Side-chain replacements in a nanobody against a putative Prolixibacteraceae transcriptional regulator

Target, possibly one domain of the regulator: MKTVTHEEVLDRIIGEQGTTERIAFESELKADILAHQFKELRKRKNLTQEQLAEKTGIKKGQISRIENGKYNLTLATISKIATALGAKVNFELQPVLDN

Starting nanobody: QVQLVETGGGSVQAGDSLTLSCAASERSSRIYLLGWYRQVPGKEREPVAALIVKRGTTNYADSVEGRFTISRDNAKNTMYLRMSSLKPEDTAVYYCAALSFTSGGEVYMYWGQGTQVTVSS

The predicted pose of the binder on its target:
């Protein structure tokens, strides 16, 4: 029996790739995933948000907002935090099929 | 791992109301979408109602809008589908579903076992 994929669910509930609502949803989801990963890495290194702020030059309040997924991040900010946490960030573009 | 258990299905008459419940096995702040789907034998599952967790917004299939209401009780980690003004065409197996992500950034869709709703004319 064929199961329904999460892409099929999102297409029907939110909208297909490229629509305004789908772009916003995907952006928020990716931000929350990244925020969770930053928080987990920070905790594993026994760093407080204040200590991470000091290492990155980013205000503690901004670290808190980032870890709660409430901030639109630049690539520069992502790189600063990842480096401070001993991590590398890789980006991959996956083409959408042409019509 | 998220486990979902539906309850509240049964047989009712056209015009009746019925409320389905979906309990999750554990709380998870990583759940992004909660939904109810239904399946009539010989057809694919179709979305009925969805709750986008972060925004608190709801989405309904045209055929049920105005009659069905999805809601969530965060304290009990339970989702509900209140169905009113039921019609024979609402007869189906109803599944709850959750979209969640892992620490590694993978997104998974979790399904309940399904509960039968039968509406007699």
């Amino acid at each position: 029996m064929k199961t329904v994929t999460h892409e099929e669910v999102l297409d029907r509930i939110i909208g297909e790739q490229g629509t305004t609502e789908r772009i916003a949803f995907e952006s928020e989801l990716k931000a929350d995933i990244l925020a969770h990963q930053f928080k987990e890495l920070r905790k594993r290194k026994n760093l407080t948000q204040e200590q991470l702020a000091e290492k990155t030059g980013i205000k503690k309040g901004q670290i808190s907002r980032i870890e709660n997924g409430k901030y639109n991040l630049t690539l520069a900010t992502i790189s600063k935090i990842a480096t401070a946490l001993g991590a590398k960030v890789n980006f991959e573009l996956q083409p959408v099929l042409d019509n | 791992q998220v486990q979902l258990v539906e309850t509240g299905g049964g047989s009712v008459q056209a015009g009746d109301s019925l409320t389905l419940s979906c309990a999750a096995s554990e709380r998870s702040s990583r759940i992004y979408l909660l939904g109810w789907y239904r399946q009539v034998p010989g057809k694919e599952r179709e979305p009925v109602a969805a709750l986008i967790v972060k925004r608190g917004t709801t989405n309904y299939a045209d055929s049920v809008e105005g009659r069905f209401t999805i809601s969530r009780d965060n304290a009990k980690n339970t989702m509900y589908l209140r169905m009113s003004s039921l019609k024979p065409e609402d007869t189906a197996v109803y599944y709850c579903a959750a979209l969640s992500f892992t620490s590694g950034g993978e997104v998974y869709m979790y399904w309940g076992q399904g509960t039968q709703v039968t509406v007699s004319s």

The site is mostly helical. The target presents a nonpolar patch (V9, L10, I13, I14, F25, L29, I33), bordered by H6, H36, Q37 and the acidic E28 and D32. Numbering runs sequentially along each chain, not by an antibody scheme. Nothing here is measured: all structures and binding effects are model predictions. Each mutant is built on and compared with the working design, the best so far.

What is the predicted effect of R55->K on binding? Neutral. Arginine at this CDR2 position forms a salt bridge with the target's E28, and lysine does the same, so either positive side chain seems to serve. The working design keeps R55.

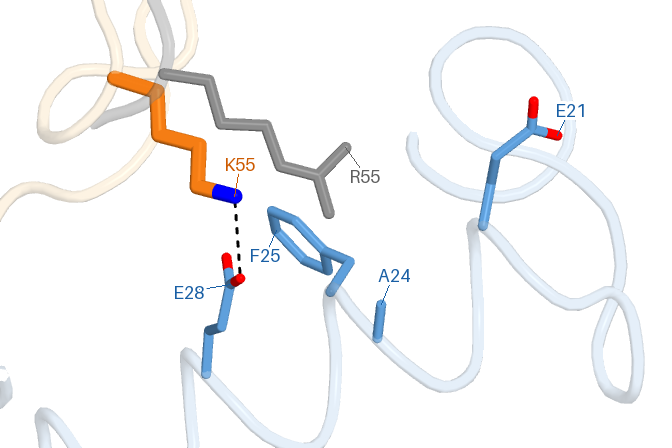
R55->K beside target E21, A24, F25 and E28, with the old side chain gray, the new one orange and the target's residues blue. Throughout, dashed lines are the polar contacts of just the one model drawn; the text follows the consensus of the predictions, so the two can differ.

Is A50->Q + S103->T predicted to be favourable or unfavourable? Neither; it looks neutral. In CDR2, glutamine meets the target's I13 as alanine does. In CDR3, threonine preserves serine's hydrogen bonds to target H36 and Q37 and also leans against H36. The binder's L33 loses target I13, and the pair is set aside.

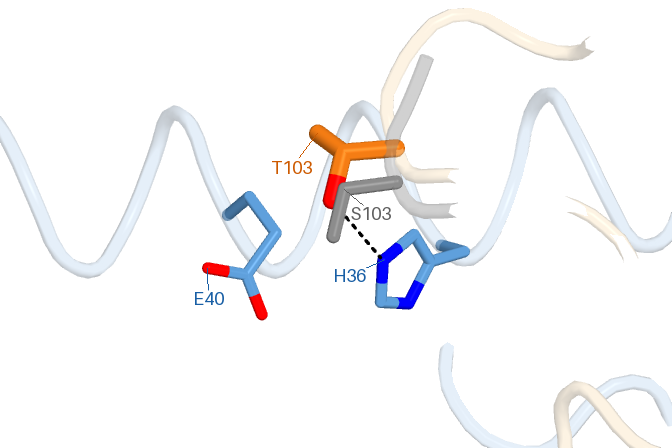
S103->T with target H36 and E40.

Would binding suffer with V107->L? No, it is expected to hold steady. Valine in CDR3 touches target H6, and the longer leucine also reaches target L29. However, the binder's I52 slips off target F25, which may cancel the gain. Valine stays.

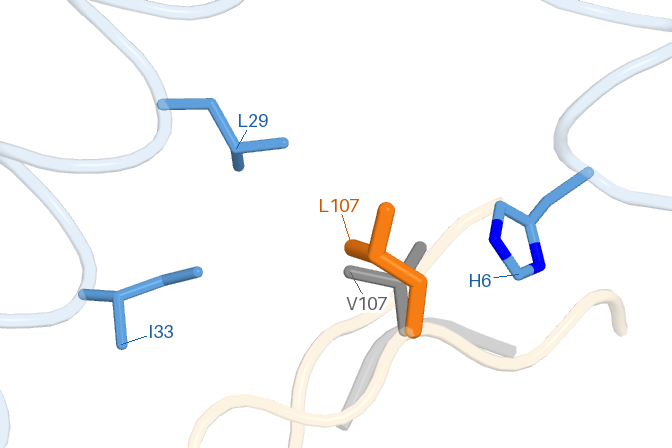
V107->L with target H6, L29 and I33.

If we swap in F101->Y, does the binder hold on any differently? Yes, it is predicted to hold better. The CDR3 ring still lies against target L29, D32, I33 and H36, and tyrosine adds a hydrogen bond to D32. Nearby contacts shift too, but the likely gain is a hydroxyl that satisfies an acidic neighbour without sacrificing the ring. Y101 enters the working design.

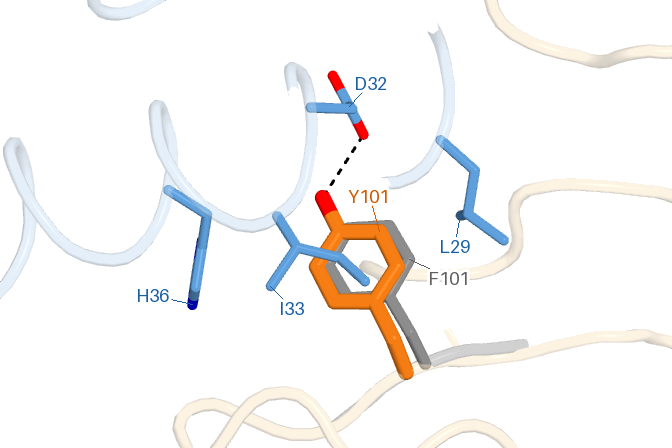
F101->Y with target L29, D32, I33 and H36.

With Y101 in place, what is the predicted effect of V107->L? Negative. Valine only grazes target H6, L29 and I33, while leucine presses against H6 and L29. Amid other shifts, the binder's N59 loses a hydrogen bond to the backbone of target I13, and its W111 leaves target V9. A replacement that is harmless in one setting can apparently be costly in another, and valine remains.

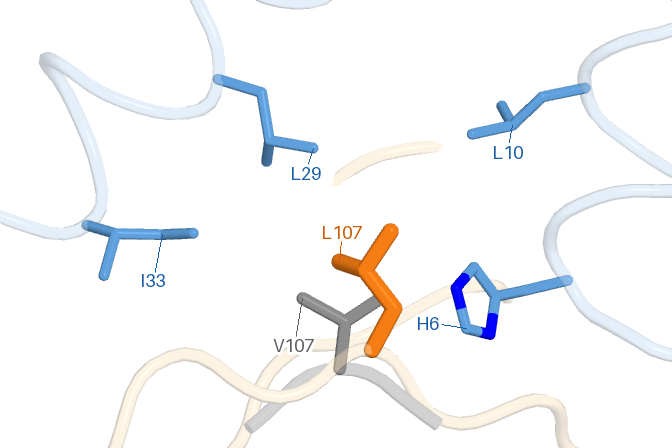
V107->L with target H6, L10, L29 and I33.

Does the model find L99->M favourable or unfavourable? Neither. Leucine in CDR3 rests against target L10, whereas the flexible methionine meets target H6 and V9. This looks like an even exchange of nonpolar contact, and L99 is kept.

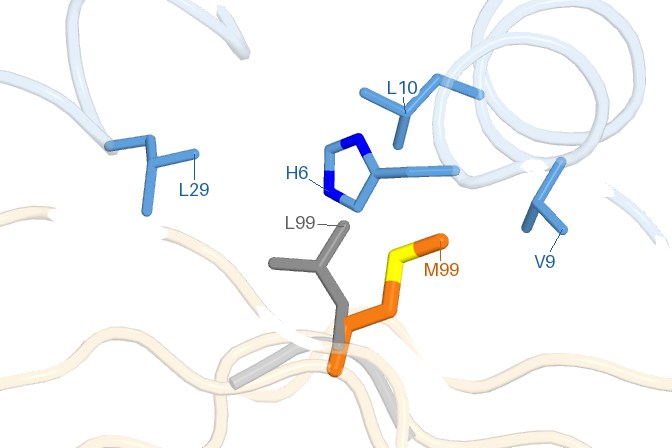
L99->M with target H6, V9, L10 and L29.

If Y32->Q is made, does binding suffer? No, it is predicted to improve. The CDR1 tyrosine covers target F25, L29 and D32 and hydrogen-bonds to the L29 backbone. Glutamine still touches F25 and L29 but hydrogen-bonds to D32, while the binder's V107 gains a backbone hydrogen bond to target H6. A slimmer polar side chain may better suit this border between oily and acidic surface. Q32 is carried forward.

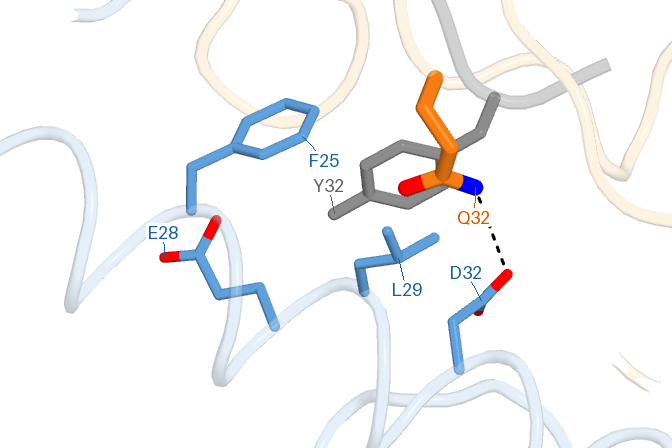
Y32->Q with target F25, E28, L29 and D32.

Does the binder hold on any differently with S103->D + V107->A? Yes, its predicted hold is far weaker. Aspartate keeps the backbone hydrogen bond to target Q37 and adds a bond to H36, but brings negative charge near target E40. Alanine still touches target H6, without the backbone hydrogen bond, and the binder's Y101 loses its bonds to target D32. Either replacement could be responsible, and both are dropped.

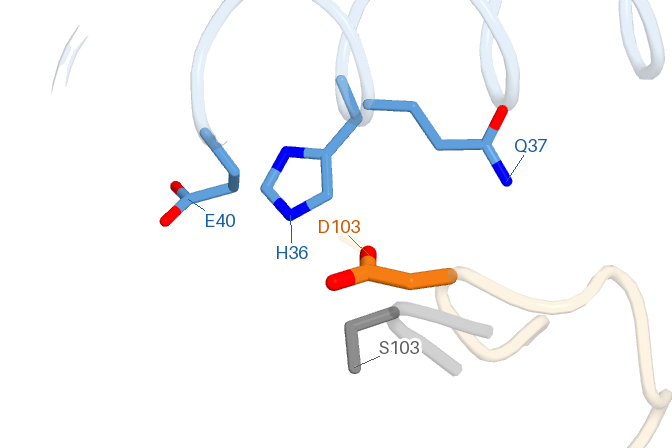
S103->D with target H36, Q37 and E40.

What is the computed effect of L33->I + Y108->R? Positive. At binder position 33 in CDR1, leucine touches only target I13, whereas isoleucine reaches I13, I14 and F25. In CDR3, Y108 just brushes target H6, and arginine makes no lasting contact. The binder's S29 also gains a hydrogen bond to target H36. Fuller coverage of the nonpolar patch is a plausible cause, but neither replacement is tested alone. Both join the working design.

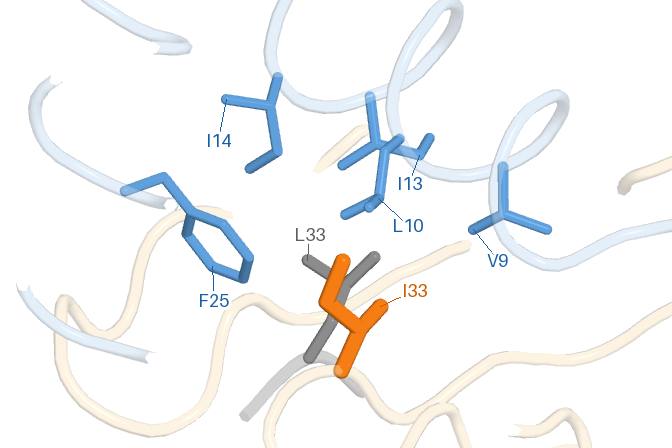
L33->I with target V9, L10, I13, I14 and F25.

Is L99->W expected to be favourable or unfavourable? Strongly unfavourable. Leucine now fits against target H6, V9 and L10, and tryptophan retains only H6 and V9. The binder's S29 and Y101 also lose their hydrogen bonds to target H36. Since methionine is tolerated without touching L10, the likelier problem is a bulky, rigid ring disturbing the fit. Leucine stays.

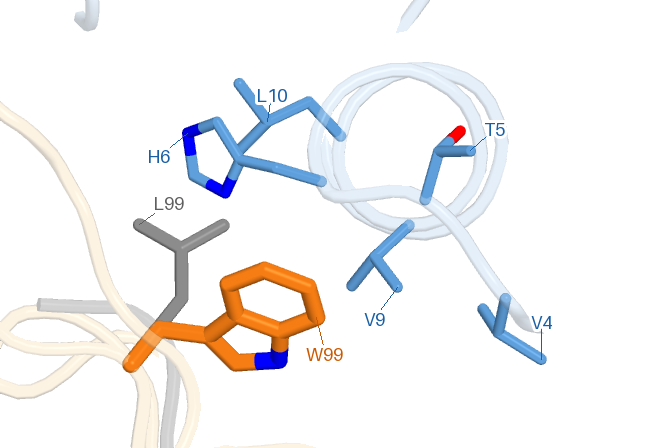
L99->W with target V4, T5, H6, V9 and L10.

Would binding suffer with I33->M + Y101->K? Yes, severely, according to the model. The binder's I33 sits against target I13, I14 and F25, and its Y101 spans target L29, D32, I33 and H36, hydrogen-bonding to D32 and H36. The mutant cannot be placed reliably on the target, so its contacts are unknown. Losing the ring may matter, but the two effects cannot be separated. Neither replacement is kept.

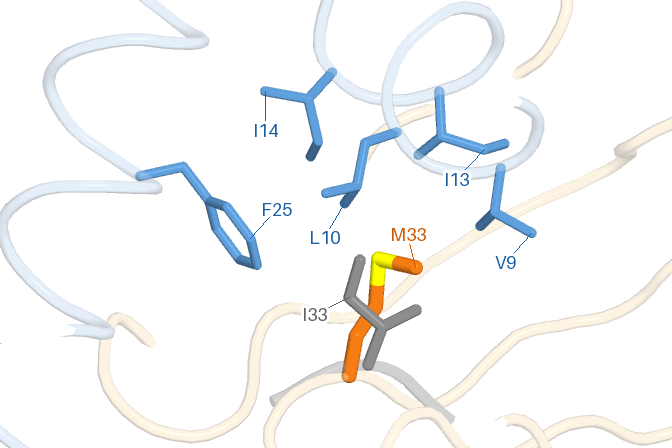
I33->M with target V9, L10, I13, I14 and F25.

If we swap in R30->L, does the binder's hold change? Yes, it is predicted to loosen. The CDR1 arginine lies against target H36, and leucine touches target D32 and I33 as well. Yet the binder's Q32 loses its hydrogen bond to target D32, and Y101 loses its bond to that residue's backbone. Extra nonpolar contact seems a poor trade for polar bonds here, so R30 remains.

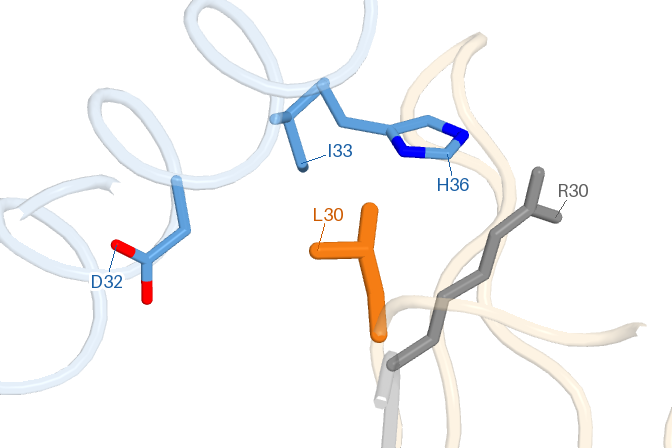
R30->L with target D32, I33 and H36.

What is the predicted effect of R30->Y + G105->Q? Negative. Tyrosine meets target H36 as arginine does. In CDR3, glycine skims target I33 and Q37, while glutamine settles against I33. The binder's Y101 and S103 lose backbone hydrogen bonds involving target D32 and Q37, respectively. Loss of either arginine's charge or glycine's flexibility could contribute, and the pair is discarded.

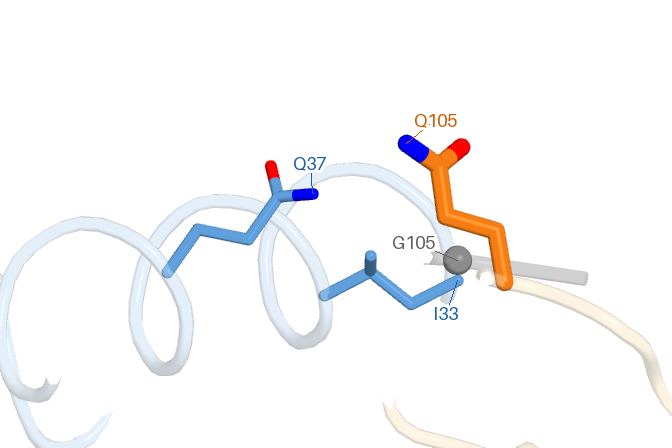
G105->Q with target I33 and Q37.

Is L99->F favourable or unfavourable in the model? Very unfavourable. Leucine nestles against target H6, V9 and L10, but with phenylalanine no dependable binding arrangement emerges. There are no new contacts to inspect, though the tryptophan result also suggests that this spot accommodates rings poorly. L99 is retained.

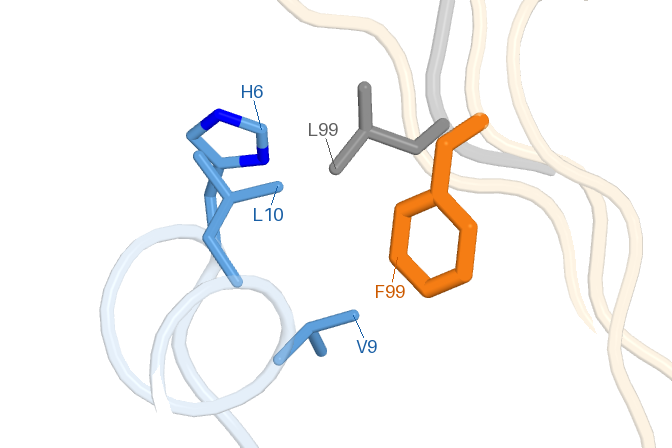
L99->F with target H6, V9 and L10.

If Y101->Q is made, does binding suffer? Yes, a large loss is predicted. Of tyrosine's contacts with target L29, D32, I33 and H36, glutamine keeps only I33, and the hydrogen bonds to D32 and H36 vanish. A polar tip alone is apparently insufficient without the ring's broad surface. Tyrosine stays.

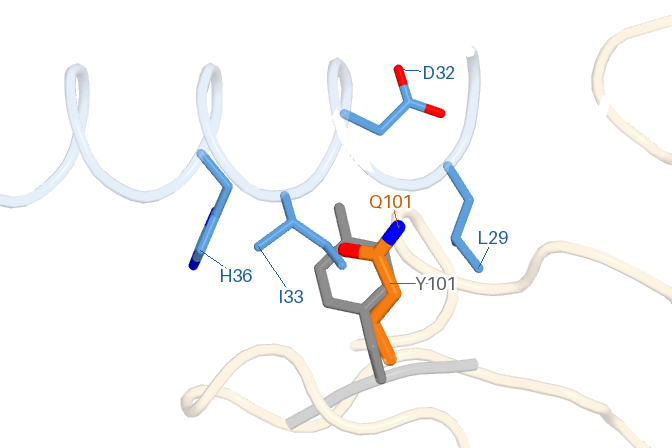
Y101->Q with target L29, D32, I33 and H36.

Does the binder hold on any differently with M109->H? Yes, its modelled hold is much weaker. Both side chains touch target H6 and V9, so the local CDR3 contacts do not explain the drop. Elsewhere, the binder's S29, Y37 and N59 lose target H36, V4 and I13, respectively, perhaps because a rigid polar ring shifts the whole fit. M109 is kept.

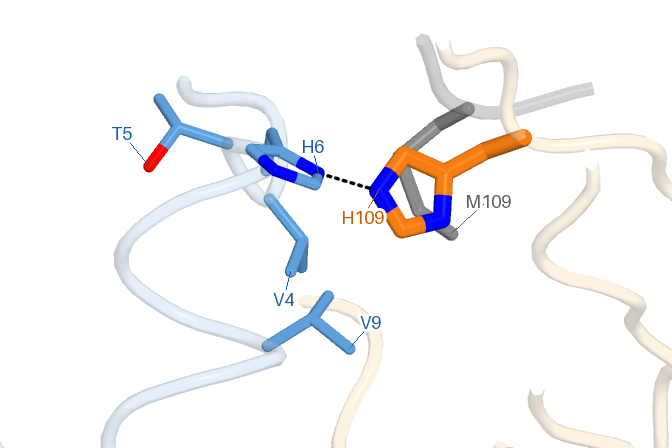
M109->H with target V4, T5, H6 and V9.

The best design overall carries Y32->Q + L33->I + F101->Y + Y108->R. It is predicted to bind far better than the starting nanobody, although confidence in the modelled interface is only moderate.

Its sequence: QVQLVETGGGSVQAGDSLTLSCAASERSSRIQILGWYRQVPGKEREPVAALIVKRGTTNYADSVEGRFTISRDNAKNTMYLRMSSLKPEDTAVYYCAALSYTSGGEVRMYWGQGTQVTVSS

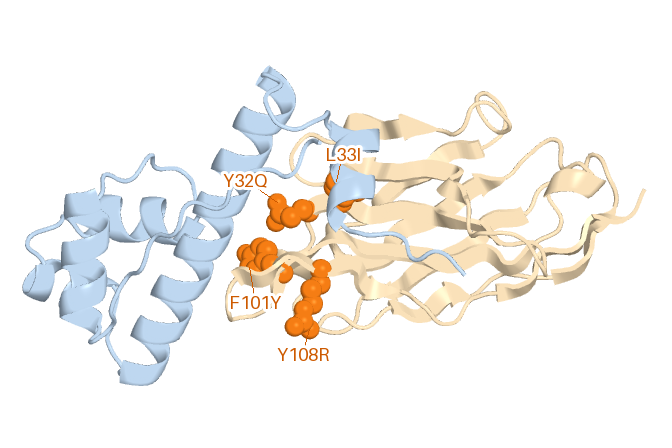
The whole final complex, with the target pale blue, the binder pale orange and the side chains that differ from the start as orange spheres.

For this target, the predictions favour nonpolar coverage edged with hydrogen bonds. Binder position 101 wants an aromatic ring, preferably tyrosine, across target L29, D32, I33 and H36. Glutamine at binder position 32 suits target D32, and positive side chains at binder positions 54 and 55 pair with target D32 and E28. Isoleucine at binder position 33 covers target I13, I14 and F25, though its predicted benefit is seen only together with R108.

Near target H6, V9 and L10, the predictions favour nonpolar side chains without rings: leucine or methionine at binder position 99, methionine at 109 and valine at 107. They argue against aromatics at 99, histidine at 109, giving up the ring at 101 or the arginine at 30, and combining aspartate at 103 with alanine at 107. Added contact is not expected to help when it costs the hydrogen bonds around target D32.